The target is a bacterial HEPN domain-containing protein, and the sequence used here may cover just one domain of it. The binding site is mostly helical, with a few loop residues, and combines exposed leucines and tyrosines with polar and charged groups.

Target sequence: MTKEQQELLLKAQKSLQAAKLLLANAYPEYAASRAYYAMFYIAEAFLEGEGLSFSKHSAVIAAFGKEFAKPQRVSPDFHRYLIEAQELRSAGDYGHLDAVTDDQAREQIERAEQFLAVAIPEINKIIT

Starting minibinder, 81 residues: PSPEAIRRTLELFRKVAGVLAEDLERIDNPDNKREARRRFAEFEAARRRLAAAEGDDEWARRRRVIRREARRLMETLARHW

Co-folded model of the target and the binder:
Amino acid sequence: MTKEQQELLLKAQKSLQAAKLLLANAYPEYAASRAYYAMFYIAEAFLEGEGLSFSKHSAVIAAFGKEFAKPQRVSPDFHRYLIEAQELRSAGDYGHLDAVTDDQAREQIERAEQFLAVAIPEINKIIT
Amino acid sequence: PSPEAIRRTLELFRKVAGVLAEDLERIDNPDNKREARRRFAEFEAARRRLAAAEGDDEWARRRRVIRREARRLMETLARHW
């Protein structure tokens, strides 16, 4: 695991802790956004191991799908989770009334935790 | 509120402040970052006032203020992601 991958996974852990804090304080819209960023940083950590990085969120998500989910190097569920988290984040980021429920935010946090738990051992398997 | 509840609430908003400060620093557009900094200053002022509250009524009122200011800041930050 490179230093860049370690930093990205640390950002993911911090984003998850932030999401739990925000949800516990009745800010589910912002909690869902932080859960999305946790999964996004994990996807970036996988791509960093392939020497890939992108400035646009859509490029990161598409590349993760192509390089890891489609060839089943990781469960394809995590690509779907990332896509769904981005869709939910977009609804919450525009401040729509009742756009994100507590249950939706909690689900995003659980998915991000699952993704992080898989990512650490899988990235460590990628040794040259 | 109990001294334990006061301590937990103040620690909670300190952690929230750290999260929101990190999100603020990620804003690229300087006008948007300046707006977010103005909102953050308002949130931080509300946090200082909560920490200085004396008695249950003042604590309750200032707690409602900081929660409102935190939400306003979050809405500002969300517009600029």
């Amino acid at each position: 695991m490179t230093k860049e991958q370690q930093e990205l996974l640390l950002k993911a852990q911090k984003s998850l802790q932030a999401a739990k804090l925000l949800l516990a304080n009745a800010y589910p819209e912002y909690a869902a956004s932080r859960a999305y960023y946790a999964m996004f940083y994990i996807a970036e950590a996988f791509l960093e191991g392939e020497g890939l990085s992108f400035s646009k969120h859509s490029a990161v998500i598409a590349a993760f799908g192509k390089e890891f989910a489609k060839p089943q190097r990781v469960s394809p569920d995590f690509h779907r989770y990332l896509i769904e988290a981005q869709e939910l984040r977009s609804a919450g980021d525009y401040g729509h009334l009742d756009a994100v429920t507590d249950d939706q935010a909690r689900e995003q946090i659980e998915r991000a935790e699952q993704f992080l738990a898989v990512a650490i051992p899988e990235i460590n398997k990628i040794i040259t | 509120p109990s001294p334990e509840a006061i301590r937990r609430t103040l620690e909670l908003f300190r952690k929230v402040a750290g999260v929101l400060a990190e999100d603020l620093e990620r804003i690229d557009n300087p006008d948007n970052k300046r707006e977010a900094r103005r909102r953050f200053a308002e949130f931080e002022a509300a946090r200082r006032r909560l920490a200085a509250a004396e008695g249950d009524d003042e604590w309750a009122r200032r707690r409602r203020v900081i929660r409102r200011e935190a939400r306003r800041l979050m809405e500002t930050l969300a517009r600029h992601w």

Nothing here is measured: the structures are predicted, and every effect on binding is computed from those modelled interfaces. The binder engages the target mainly through helices 1 and 3. Each candidate is made from, and compared with, the best design so far, which I call the parent.

The first candidate combines L to H at position 20 in helix 1 with R to K at position 71 and M to I at position 74 in helix 3. In the parent, L20 rests against target Y30, R71 forms a salt bridge with target E29, and M74 touches target Y27 and Y30. The combination is predicted to impair binding. The binder can no longer be placed reliably, and the effect cannot be assigned to any one mutation.

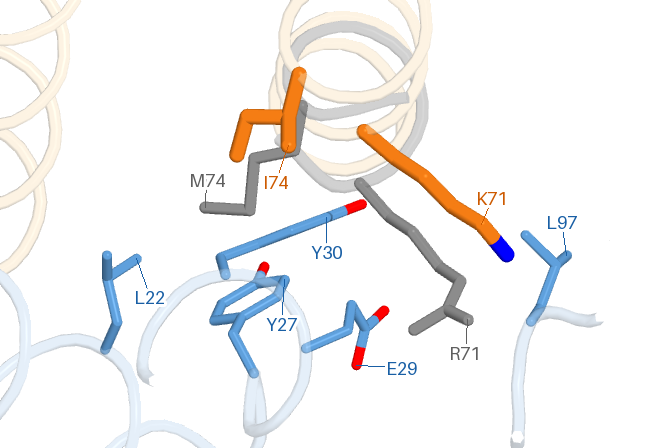
R to K at position 71 and M to I at position 74, with old side chains in gray, new ones in orange, and target L22, Y27, E29, Y30 and L97 in blue. Each close-up shows one of several predicted models, with close polar atoms joined by dashes; the text goes by what most predictions agree on, which may be fewer bonds.

Next comes R to V at position 71 alone, replacing the partner of target E29. The modelled interaction gets weaker. The binding geometry is uncertain, but valine cannot form a salt bridge and is a poorer helix former, and either could matter.

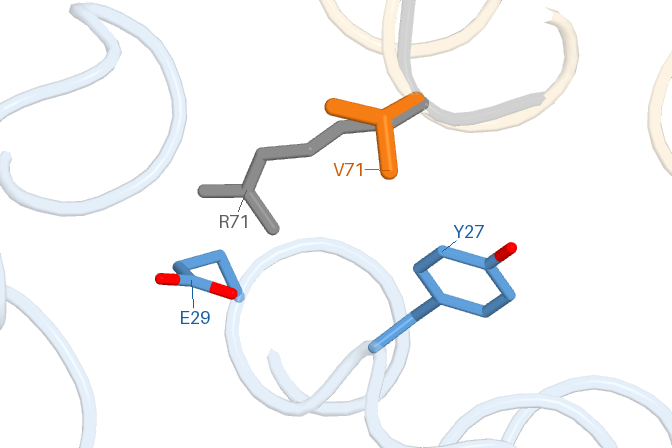
R to V at position 71, overlaid on the parent's pose, with target Y27 and E29.

L to P at position 77 changes a helix 3 residue that leans on target Y30. This is predicted to impair binding, and no dependable arrangement of the complex emerges. Proline lacks the backbone NH needed for helical hydrogen bonding, so it probably distorts this stretch.

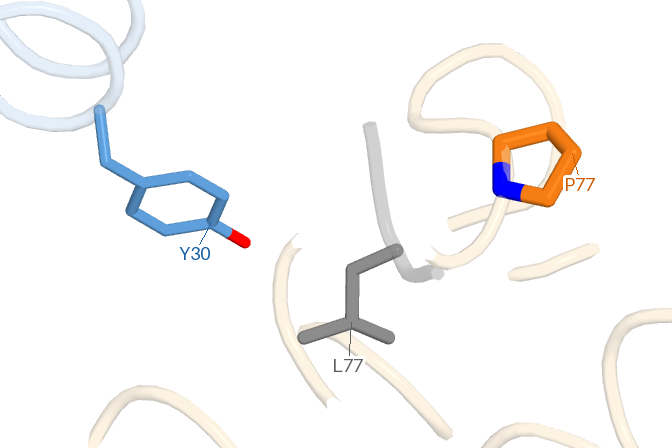
L to P at position 77, overlaid on the parent's pose, with target Y30.

One residue along, A to N at position 78 replaces a small side chain lying against target D93. The modelled interaction gets much stronger, and this candidate becomes the parent. N78 touches target Y30, hydrogen bonds to target S33 and D93, and makes a backbone hydrogen bond to target R89. Its amide can both donate and accept hydrogen bonds, which likely suits this polar patch better than a methyl group. Elsewhere, binder R67 gains contacts with target A26 and Y27, while binder W81 loses those with target Y30 and S33.

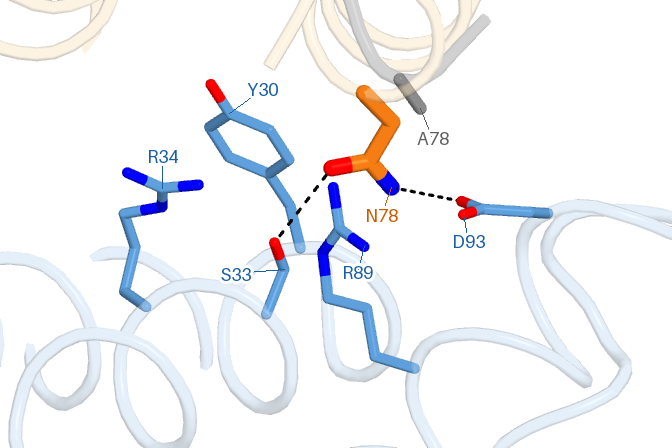
A to N at position 78, with target Y30, S33, R34, R89 and D93.

In helix 1, K to R at position 15 alters a residue lying across target L21. The swap is predicted to impair binding. Arginine keeps both the charge and the contact with that leucine, so the contacts offer no explanation.

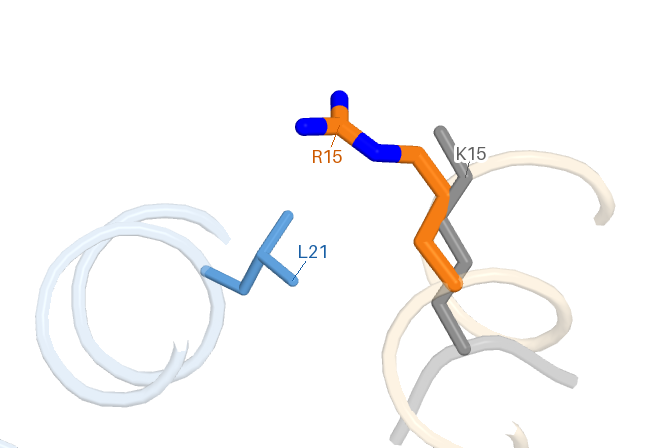
K to R at position 15, beside target L21.

R to H at position 67 changes a helix 3 residue that hydrogen bonds to the backbone of target N25 and A26, and meets target Y27 through packing and a backbone hydrogen bond. The modelled interaction weakens. H67 makes only a hydrogen bond to target Y27, suggesting that histidine is too short to reach the backbone groups that arginine holds.

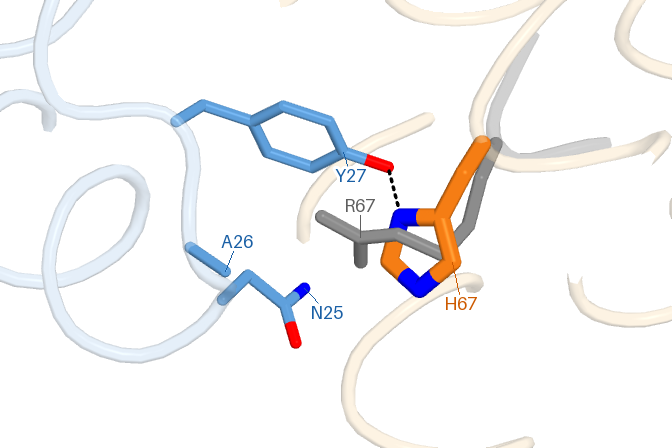
R to H at position 67, with target N25, A26 and Y27.

L to A at position 20 trims the helix 1 leucine that sits against target Y30. Predicted binding is greatly impaired. A20 has no consistent contact with the target, the binder shifts, and binder D23 loses its hydrogen bond to target Y30. The leucine's bulk seems to help seat helix 1 against that ring.

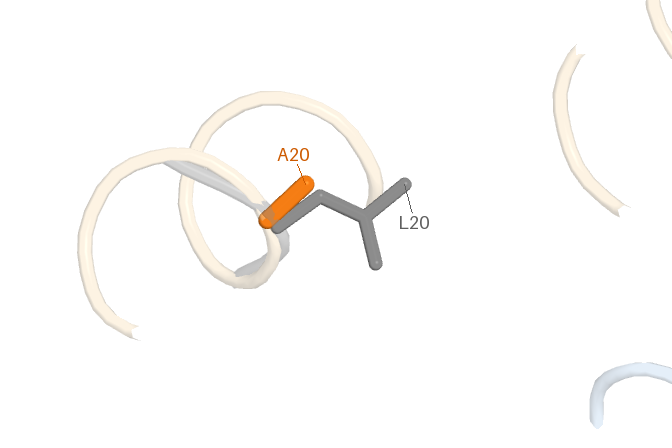
L to A at position 20, with the parent overlaid on the new pose and no target residue near enough to draw.

At the binder's C terminus, W to Q at position 81 replaces a large ring that contacts target R34 and Y37. This is predicted to improve binding, so Q81 joins N78 in the parent. The glutamine still touches target Y37, and adds hydrogen bonds to target Y30 and R34 plus a backbone hydrogen bond to target R89. This corner apparently rewards a flexible amide more than aromatic bulk.

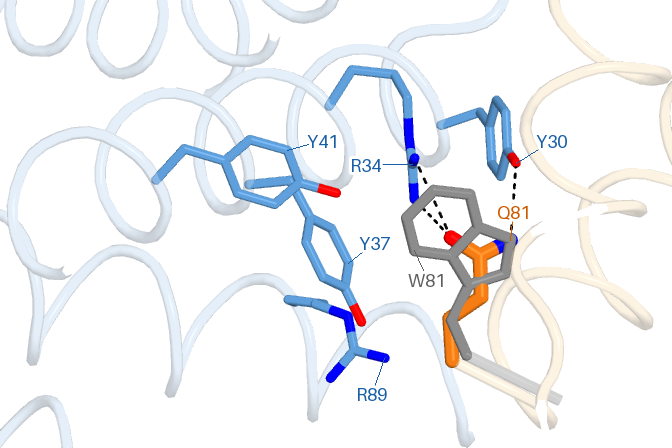
W to Q at position 81, with target Y30, R34, Y37, Y41 and R89.

Q to Y at position 81 then exchanges that amide, bonded to target Y30 and R34, for a phenol. The modelled interaction becomes far weaker. Y81 lies against target R34 and Y37, much as tryptophan does, and makes none of glutamine's hydrogen bonds. That supports the idea that those bonds are what counts here.

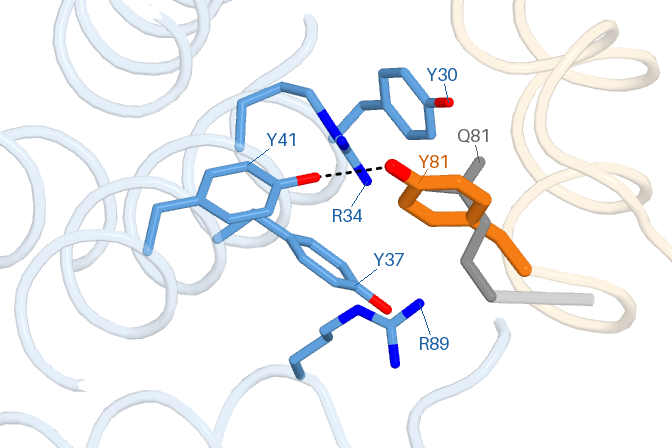
Q to Y at position 81, with target Y30, R34, Y37, Y41 and R89.

Another candidate carries L to H at position 12, R to W at position 71 and L to Y at position 77. The original residues contact target N25, E29 and Y30, respectively. Together the mutations are predicted to impair binding severely, and the binder's placement becomes uncertain. Losing the salt bridge or crowding the interface with rings could contribute, but the effects cannot be separated.

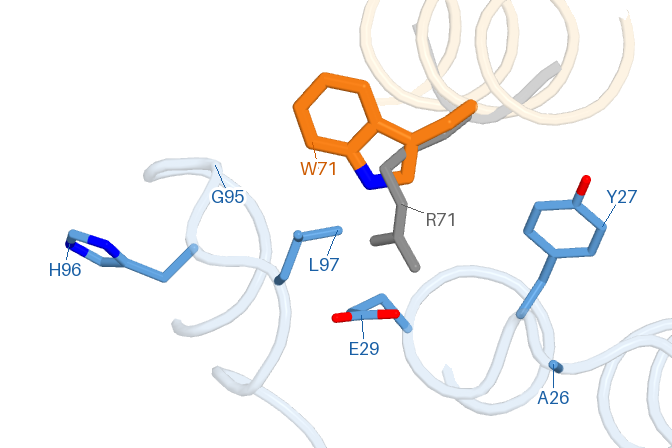
R to W at position 71, with target A26, Y27, E29, G95, H96 and L97.

R to I at position 67 replaces the arginine that, in this parent, hydrogen bonds to the backbone of target N25 and rests on target Y27. The modelled interaction gets much weaker, with no reliable binding geometry. Isoleucine's short, nonpolar side chain cannot donate a hydrogen bond, so, as with histidine, losing the hold on the target's backbone is a plausible cause.

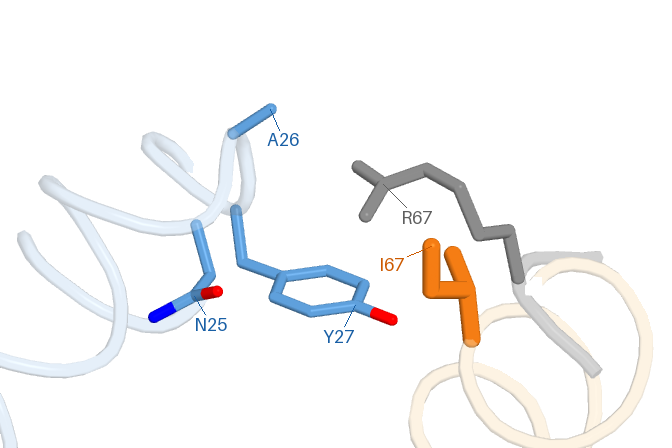
R to I at position 67, with target N25, A26 and Y27.

Now take L to G at position 12, F to G at position 13 and E to R at position 75. In helix 1, L12 rests on target N25 and F13 grazes target Y27, while E75 in helix 3 has no lasting target contact. The modelled interaction gets stronger, and all three mutations pass into the parent. Both glycines only brush target N25, and R75 just reaches target G95. The clearer gains are elsewhere: binder V16 meets target Y27, binder R67 packs against target A26, and binder N78 regains a hydrogen bond to target D93 that had lapsed. Removing bulk may let the helices settle differently, though no single mutation can take the credit.

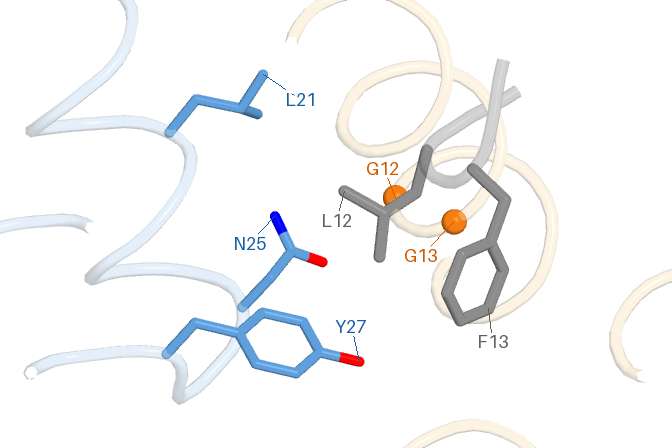
L to G at position 12 and F to G at position 13, with target L21, N25 and Y27.

K to N at position 15 swaps the lysine on target L21 for a shorter, neutral residue. Predicted binding is essentially unchanged, and the parent keeps its lysine. N15 still touches target L21, now joined by binder V19, so a positive charge seems unnecessary here.

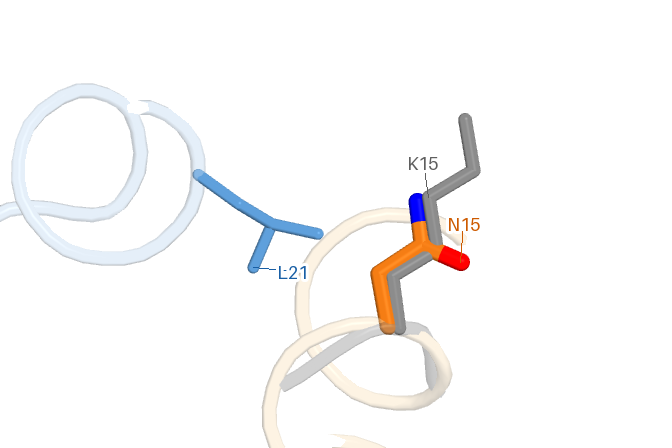
K to N at position 15, beside target L21.

The next candidate combines G to V at position 13, N to D at position 29 and M to Q at position 74. Binder G13 skims target N25, binder N29 sits in a loop without steady target contact, and M74 spans target Y27 and Y30. The set is predicted to impair binding greatly. V13 only grazes target N25 and Y27, D29 stays unengaged, and Q74 keeps target Y30 but loses Y27. A polar amide may fit poorly between those rings, although the other mutations could share the blame.

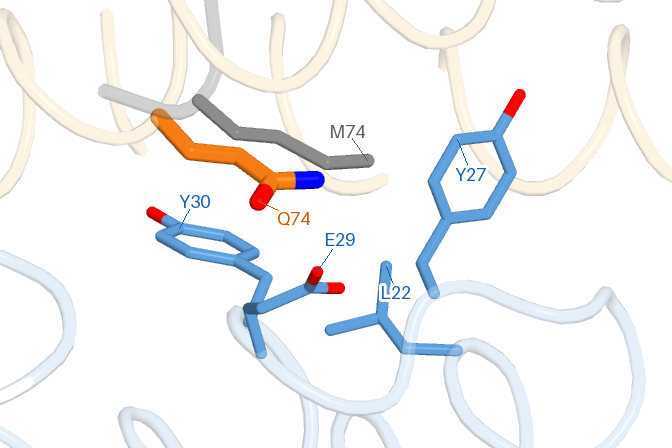
M to Q at position 74, with target L22, Y27, E29 and Y30.

L to E at position 10 puts a charge at a helix 1 position with no regular target contact. The modelled interaction stays about the same, and the mutation is not kept. The glutamate does not engage the target either, which probably explains the indifference.

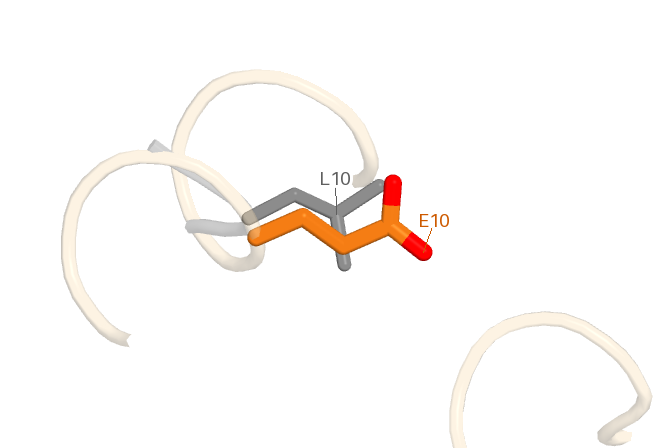
L to E at position 10, with no target residue near enough to draw.

M to A at position 74 shortens the side chain lying against target Y27 and Y30. The modelled interaction becomes far weaker. A74 reaches only target Y30, binder R67 loses its contacts with target N25 and A26, and binder N78 stops touching target Y30. Methionine appears to bridge the two rings and help position its neighbours.

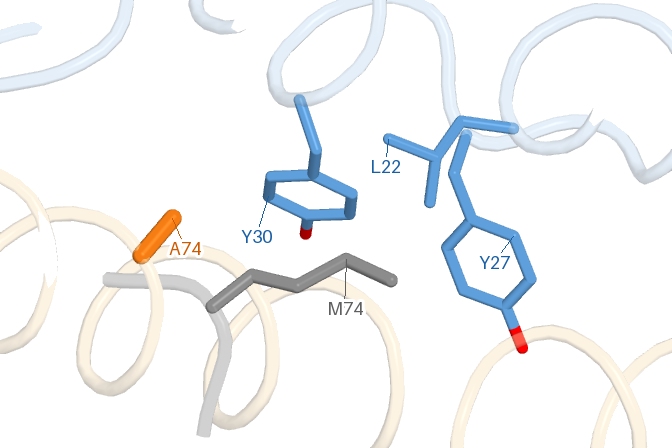
M to A at position 74, with target L22, Y27 and Y30.

The best design overall is the candidate with G12, G13 and R75 on top of N78 and Q81. Its modelled interaction is far stronger than that of the start, and its interface is predicted with confidence.

Final sequence: PSPEAIRRTLEGGRKVAGVLAEDLERIDNPDNKREARRRFAEFEAARRRLAAAEGDDEWARRRRVIRREARRLMRTLNRHQ

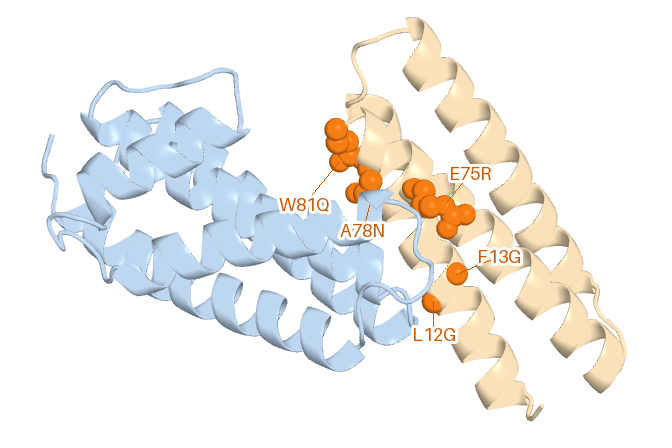
The whole final complex, with the target in pale blue, the binder in pale orange and the side chains that differ from the start as orange spheres.

For this target, the predictions favor a nonpolar core around target Y27 and Y30, edged with hydrogen bonds. Binder L20 and M74 supply the bulk, supported by V16, A70 and L77. Binder D23 pairs with target Y30 and R34, and position 67 does best with a long donor, arginine, reaching the backbone of target N25 and A26. At the polar end, amides are favored: N78 for target S33 and D93, and Q81 for target Y30 and R34. Glycines at 12 and 13 and arginine at 75 are supported only as a set. The predictions argue against alanine at 20 or 74, histidine or isoleucine at 67, aromatic rings at 81, arginine at 15, valine at 71 and proline at 77.